User: How can a binder cover a long, oily helical surface while accommodating the charged side chains scattered along it? My target is a bacterial ESAT-6-like protein.

Target: MAVYNIDTKILRNEANDLNKTKADLFKILNQIKELVARIPRCWDDDVAVEFKKRFDGLSDDFQNYDKILGDYVVKTNEIADEYDKANADAKNQLSDLLSDIK

Starting 80-residue minibinder: FNDRFAERMRWILRELRRRRSGDDDVDRLVRLLERLLEDFKKLNRRLSKIARRDGNEEGRRLIETTQASIEQTEAMLRSA

Structure prediction before any mutation:
Amino acid sequence: MAVYNIDTKILRNEANDLNKTKADLFKILNQIKELVARIPRCWDDDVAVEFKKRFDGLSDDFQNYDKILGDYVVKTNEIADEYDKANADAKNQLSDLLSDIK
Amino acid sequence: FNDRFAERMRWILRELRRRRSGDDDVDRLVRLLERLLEDFKKLNRRLSKIARRDGNEEGRRLIETTQASIEQTEAMLRSA
């Protein structure tokens, strides 16, 4: 890590945006699942069964990607926490110095 | 994940194209899939910025490969 101008609010906002976008994505996926569950009865054949099977595989792919995203969100927040600690330590050192003068 | 995702999407989109003839449920499904891909693309863009900033080479490669897969899938949707 050689970036010194990271604002931890920006990092935390990015993690929150990731979670919101992920939630919206899975909300859409659930709407698709409900529609697909009804379609086999309307489409009436072995193709409808295969369609549902392939869509269930797609849903599993997104769930696996969700695990990767979750790890990224945790790591992003951990980095922000470490920068917050460093900033707080610097502020405390400055505050201590100013108290000694005053 | 990227090869399997593209294969599954290609099969699904092919079957949806066969059943298009003003079917409202098929049109809704296509539009929901388009929205799903747009959100997925936004998500990958955000992850790419973070991975580049953090120097996470392995994460960056995964995200770039996933982005290419999404763009391929969007092209399949447009060719419907």
């Amino acid at each position: 890590m050689a970036v010194y101008n990271i604002d931890t609010k920006i990092l935390r906002n990015e993690a929150n945006d990731l979670n919101k976008t992920k939630a919206d994505l899975f909300k859409i996926l659930n709407q698709i699942k409900e529609l697909v569950a009804r379609i086999p009865r309307c489409w009436d054949d072995d193709v409808a069964v295969e369609f549902k099977k392939r869509f269930d595989g797609l849903s599993d792919d997104f769930q696996n990607y969700d695990k990767i995203l979750g790890d990224y969100v945790v790591k992003t927040n951990e980095i922000a926490d470490e920068y917050d600690k460093a900033n707080a330590d610097a502020k405390n050192q400055l505050s201590d110095l100013l108290s000694d003068i005053k | 994940f990227n090869d399997r995702f593209a294969e599954r999407m290609r099969w699904i989109l092919r079957e949806l194209r066969r059943r298009r003839s003003g079917d409202d449920d098929v049109d809704r499904l296509v539009r929901l899939l388009e929205r799903l891909l747009e959100d997925f693309k936004k998500l990958n863009r955000r992850l790419s910025k973070i991975a580049r900033r953090d120097g996470n080479e392995e994460g960056r490669r995964l995200i770039e490969t996933t982005q290419a897969s999404i763009e391929q899938t969007e092209a399949m949707l447009r060719s419907a």

Expert: It has to match both shape and polarity, since burying a charge without a partner is costly. All structures and binding changes here are computed from predicted interfaces, not measured. Each variant is compared with the baseline, the best binder so far.

User: Binder Trp11 touches target Glu50, Phe51 and Arg54. If we change tryptophan 11 to phenylalanine, should we expect improvement?

Expert: No, expect no meaningful change, so the baseline stays. Phe11 still meets target Glu50 and Arg54, while binder Glu15 picks up Phe51. The smaller ring seems sufficient.

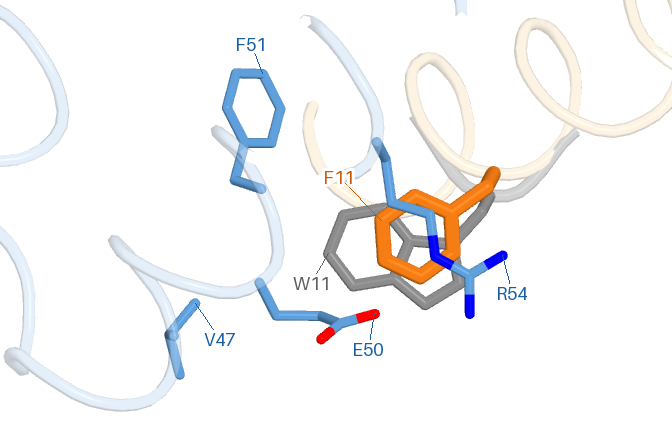
Tryptophan 11 to phenylalanine, old side chain gray and new orange, with target Glu50, Phe51 and Arg54 in blue. Only one of the repeated predictions is pictured each time, with dashes for its possible hydrogen bonds; the description keeps to bonds found in a majority of the models.

User: Tell me if this compromises binding: glutamate 15 to tyrosine, leucine 43 to aspartate, leucine 47 to isoleucine and leucine 62 to methionine. On the target, Glu15 touches Val47, Leu43 and Leu47 share Leu18 and Leu69, and Leu62 meets Ile68.

Expert: Yes, predicted binding is compromised. No reliable bound arrangement emerges. Placing aspartate's charge among leucines is a plausible cause, but no edit is isolated.

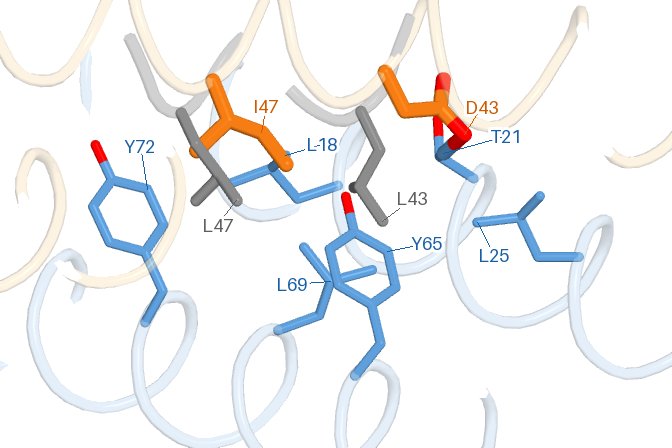
Leucine 47 to isoleucine and leucine 43 to aspartate, near target Leu18, Leu69 and Tyr72.

User: Binder Asn2, in a loop, has no lasting target contact. Estimate whether asparagine 2 to serine improves, impairs or maintains binding.

Expert: It likely improves binding, and becomes the baseline. Ser2 has no lasting contact either. Elsewhere, binder Leu43 reaches target Lys22 and binder Asn56 reaches target Tyr72, but nothing local explains the gain.

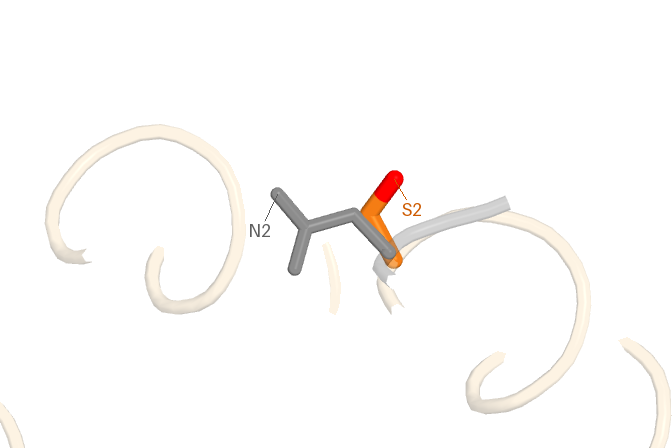
Asparagine 2 to serine, with no target residue close enough to draw.

User: How would you characterise the impact of arginine 8 to glutamate, isoleucine 12 to aspartate, phenylalanine 40 to valine and leucine 47 to methionine? Arg8 forms a salt bridge with target Asp61; the others lie against target rings, including Phe51, Phe62 and Tyr72 respectively.

Expert: The modelled bound state is greatly destabilised, and the binder cannot be placed reliably. Likely contributors are repulsion from target Asp61, a buried charge at binder position 12 and lost bulk at 40.

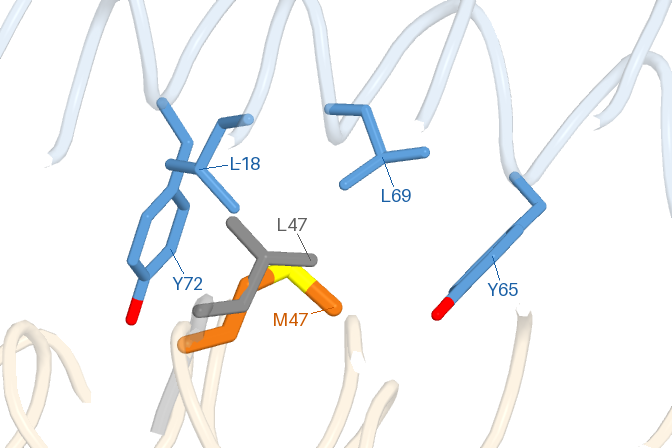
Leucine 47 to methionine, near target Leu18, Leu69 and Tyr72.

User: Should we expect improvement from leucine 32 to alanine, leucine 33 to tyrosine, aspartate 39 to glutamine and arginine 46 to isoleucine? On the target, Leu32 covers Ile28, Gln31 and Ile32, Leu33 touches Ile32, Asp39 touches Leu25, and Arg46 pairs with Asp17.

Expert: No, expect a decline. Tyr33 adds target Leu58 and Gln39 adds target Ile28, but Ala32 retains only target Ile32, and Ile46 cannot form the salt bridge. The losses may outweigh the additions.

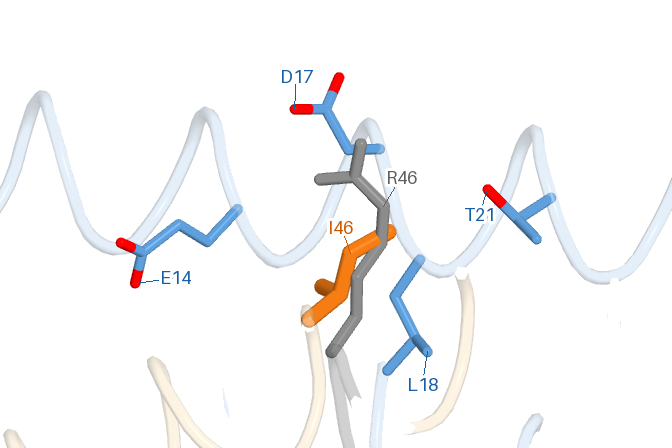
Arginine 46 to isoleucine, near target Asp17 and Leu18.

User: Tell me if tryptophan 11 to phenylalanine with glycine 59 to methionine compromises binding. Trp11 rests on target Glu50, Phe51 and Arg54, while Gly59 only grazes target Tyr72.

Expert: It doesn't; predicted binding strengthens, and both edits join the baseline. Phe11 keeps those neighbours, while binder Met59 and Asp54 settle against target Tyr72. Since Phe11 alone changes little in the earlier variant, methionine covering that ring is the likelier cause.

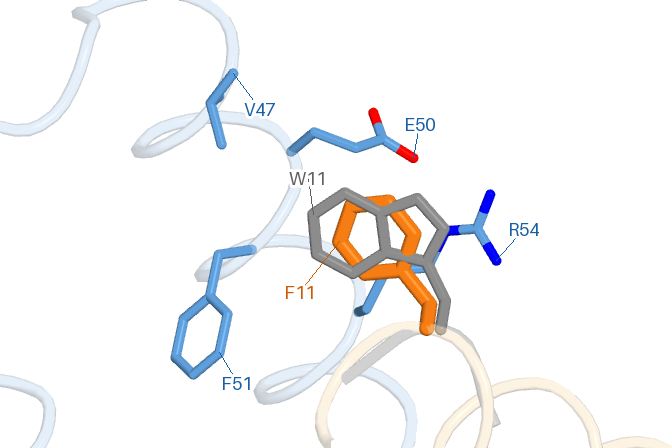
Tryptophan 11 to phenylalanine, near target Glu50, Phe51 and Arg54.

User: Estimate the effect of phenylalanine 5 to valine, arginine 28 to lysine, arginine 35 to glycine and leucine 62 to methionine. Phe5 touches target Leu58 and Phe62; the others touch target Leu35, Ile28 and Tyr65 respectively.

Expert: This likely impairs binding severely. Val5 loses target Leu58, Gly35 scarcely reaches Ile28, Met62 shifts to target Ile68, and Lys28 keeps Leu35. Lost aromatic packing and glycine's tendency to loosen helices could both matter.

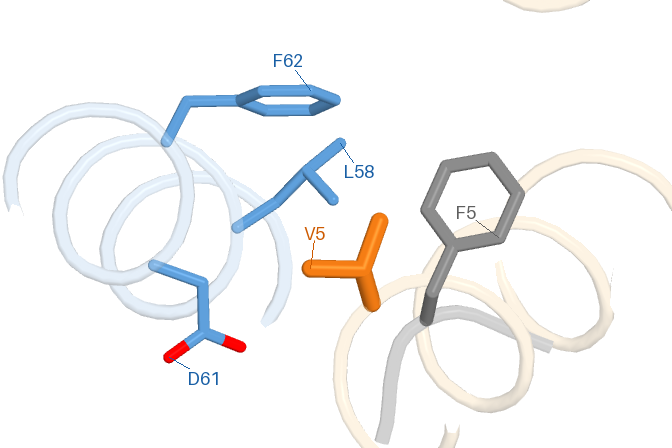
Phenylalanine 5 to valine, near target Leu58, Asp61 and Phe62.

User: How would you characterise arginine 8 to asparagine, arginine 28 to glutamate, leucine 33 to phenylalanine and isoleucine 50 to leucine? On the target, Arg8 pairs with Asp61, Arg28 touches Leu35 near Arg38, Leu33 meets Ile32, and Ile50 meets Glu14, Leu18 and Tyr72.

Expert: The predicted bound state is stabilised, making this the baseline. Asn8 hydrogen-bonds to target Arg54, Phe33 adds target Phe55, and Leu50 sits against target Ala15, Tyr72 and Thr76. Glu28 removes a positive charge near target Arg38. Fuller packing and less repulsion may both help, though no single edit can take the credit.

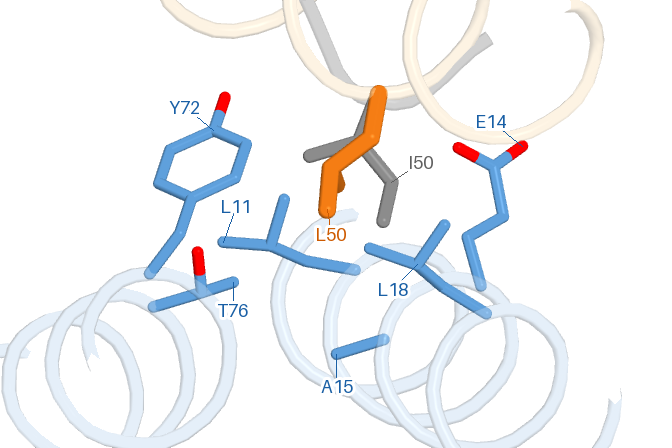
Isoleucine 50 to leucine, near target Ala15, Tyr72 and Thr76.

User: Should we expect improvement from phenylalanine 5 to leucine, glutamate 7 to leucine, leucine 32 to phenylalanine and arginine 46 to glutamine? On the target, Phe5 covers Leu58 and Phe62, Glu7 brushes Arg54, Leu32 covers Ile28, Gln31 and Ile32, and Arg46 pairs with Asp17.

Expert: No, expect a large decline. Leu5 and Phe32 keep their neighbours and add target Asp61 and Leu35 respectively, while Leu7 stays peripheral. Gln46 makes hydrogen bonds but no salt bridge. Losing that charge pair or the Phe5 ring may contribute.

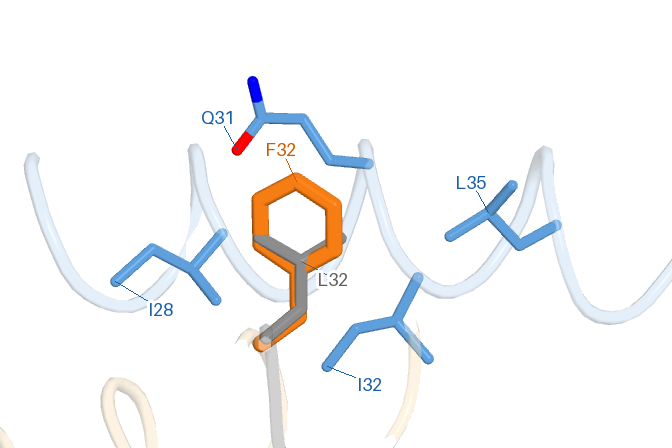
Leucine 32 to phenylalanine, near target Ile28, Gln31, Ile32 and Leu35.

User: Binder Asp39 touches target Leu25. Tell me if aspartate 39 to threonine compromises binding.

Expert: No, predicted binding is intact and about level, so the baseline stays. Thr39 adds target Asp24 while binder Phe40 loses Leu25, perhaps an even trade.

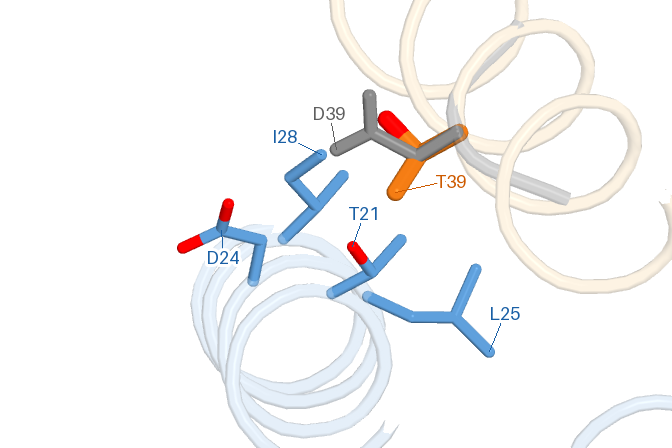
Aspartate 39 to threonine, near target Asp24 and Leu25.

User: Binder Leu43 nestles among target Leu18, Thr21, Lys22, Tyr65 and Leu69. Estimate what leucine 43 to alanine does.

Expert: It likely impairs binding. Ala43 reaches only target Tyr65 and Leu69. A methyl group seems too short to span both target helices, and new hydrogen bonds from binder Asn44 to Tyr65 apparently cannot compensate.

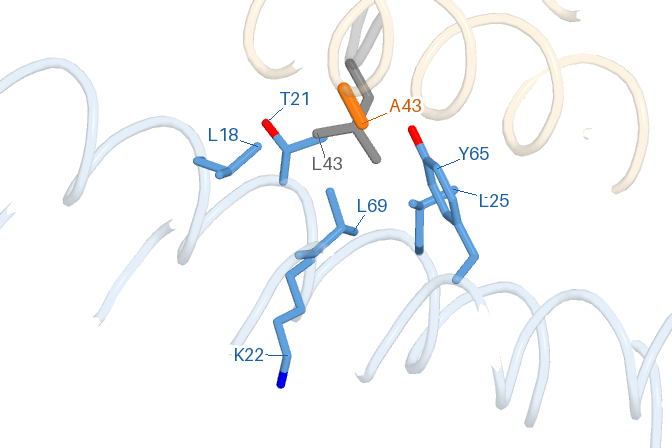
Leucine 43 to alanine, near target Leu18, Thr21, Tyr65 and Leu69.

User: How do asparagine 56 to tryptophan and methionine 59 to alanine affect the bound state? Asn56 skims target Tyr72, and Met59 covers target Ile68 and Tyr72.

Expert: It is predicted to be destabilised. Trp56 lies against target Tyr72 and Lys75, but Ala59 loses Ile68. Either the bulkier loop residue or the shortened side chain could be responsible.

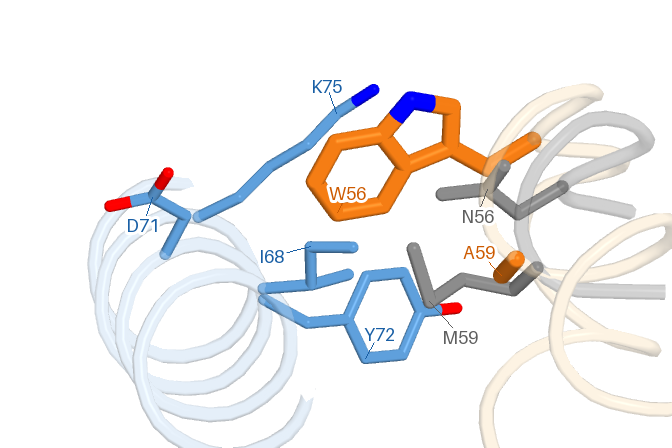
Asparagine 56 to tryptophan and methionine 59 to alanine, near target Ile68, Tyr72 and Lys75.

User: Binder Leu62 touches target Tyr65. If we change leucine 62 to tyrosine, should we expect improvement?

Expert: No, expect little change, and the baseline keeps leucine. Tyr62 adds target Ile68, possibly offset by binder Leu50 losing target Ala15.

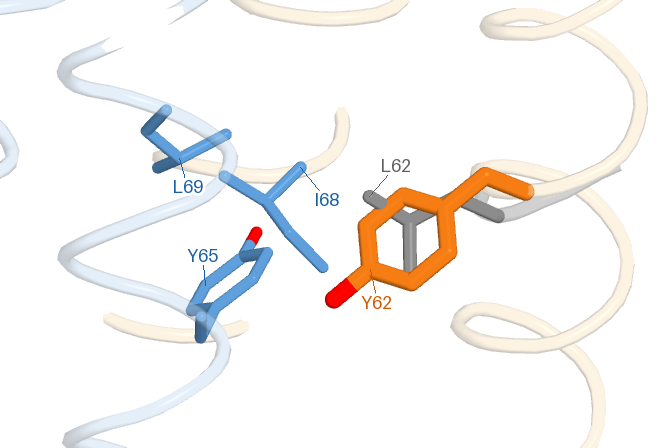
Leucine 62 to tyrosine, near target Tyr65 and Ile68.

User: Binder Arg35 now hardly reaches target Ile28. Tell me if arginine 35 to isoleucine compromises binding.

Expert: No, modelled binding stays about the same, and the baseline stands. Ile35 rests against Ile28, but this position may be too peripheral to matter much.

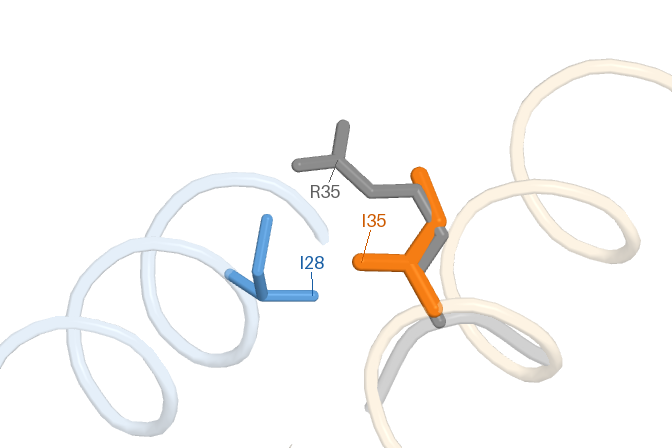
Arginine 35 to isoleucine, near target Ile28.

User: Estimate the effect of asparagine 56 to tyrosine alone, at the loop position skimming target Tyr72.

Expert: It likely impairs binding. Tyr56 contacts target Tyr72 and hydrogen-bonds to target Lys75, so the contacts don't explain the decline. Perhaps asparagine suits the loop's shape better than a large ring.

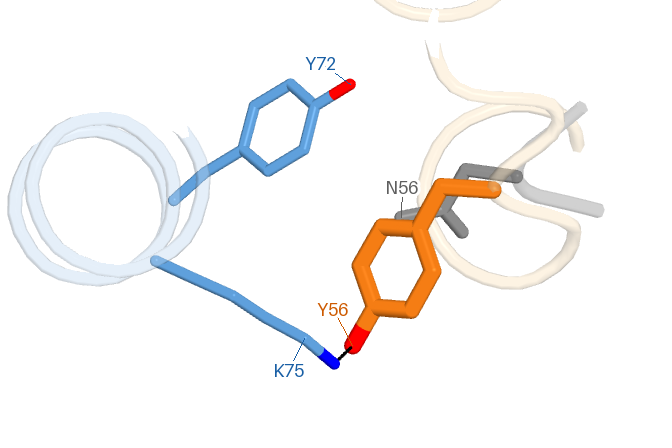
Asparagine 56 to tyrosine, near target Tyr72 and Lys75.

User: How would you characterise glutamate 7 to arginine, leucine 32 to phenylalanine, leucine 47 to phenylalanine and leucine 62 to serine? On the target, Glu7 brushes Arg54, Leu32 covers Ile28, Gln31 and Ile32, Leu47 meets Leu18, Leu69 and Tyr72, and Leu62 meets Tyr65.

Expert: The computed bound state is destabilised. Phe47 adds target Tyr65 and Ile68, but Phe32 trades target Ile28 for Leu35, Ser62 loses steady contact, and Arg7 remains marginal. Crowding by the rings or lost packing at binder position 62 may be responsible.

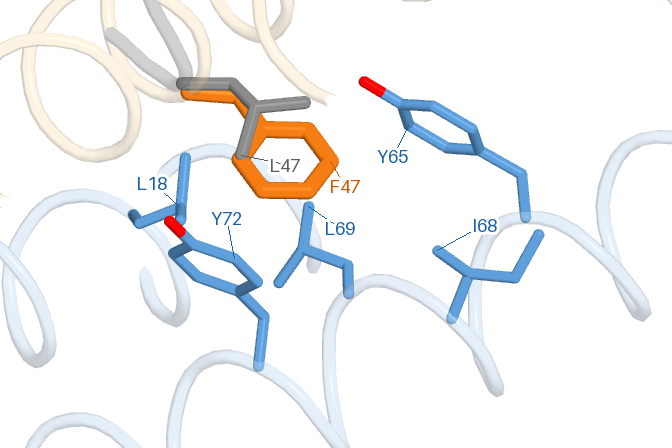
Leucine 47 to phenylalanine, near target Leu18, Tyr65, Leu69 and Tyr72.

User: Which design comes out best, and what does this target want?

Expert: The variant carrying Ser2, Asn8, Phe11, Glu28, Phe33, Leu50 and Met59 is predicted to bind far better than the start, with a confidently modelled interface.

Final sequence: FSDRFAENMRFILRELRRRRSGDDDVDELVRLFERLLEDFKKLNRRLSKLARRDGNEEMRRLIETTQASIEQTEAMLRSA

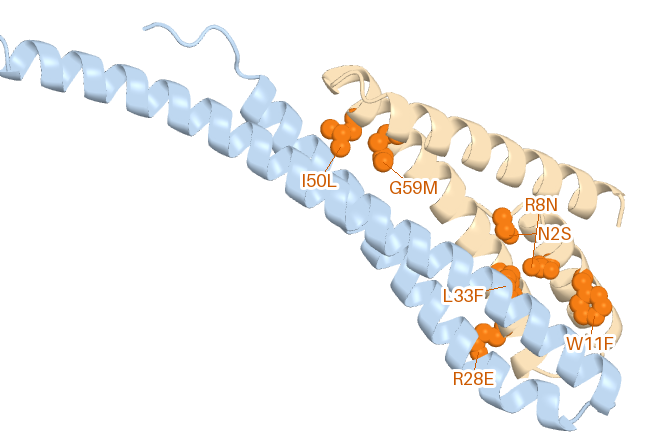
The final complex, target pale blue and binder pale orange, with side chains that differ from the start as orange spheres.

The predictions favor a continuous nonpolar face. Binder Phe5, Ile12, Phe33 and Phe40 cover the target's Phe51-to-Tyr65 stretch, while binder leucines 29, 32 and 36 surround target Ile32. Binder Leu43 spans both target helices, the packing role best supported by a single edit, and Leu47, Leu50 and Met59 gather around target Tyr72.

At the edges, they favor compatible charges: binder Arg46 beside target Asp17, and binder Glu28 replacing a positive charge near target Arg38, though both inferences come from grouped edits. Binder positions 11, 35, 39 and 62 tolerate some substitution. The predictions argue against shrinking Leu43 or putting large rings at 56 and, less certainly, against acids at 12 or 43, losing the ring at 5, or resizing Leu32.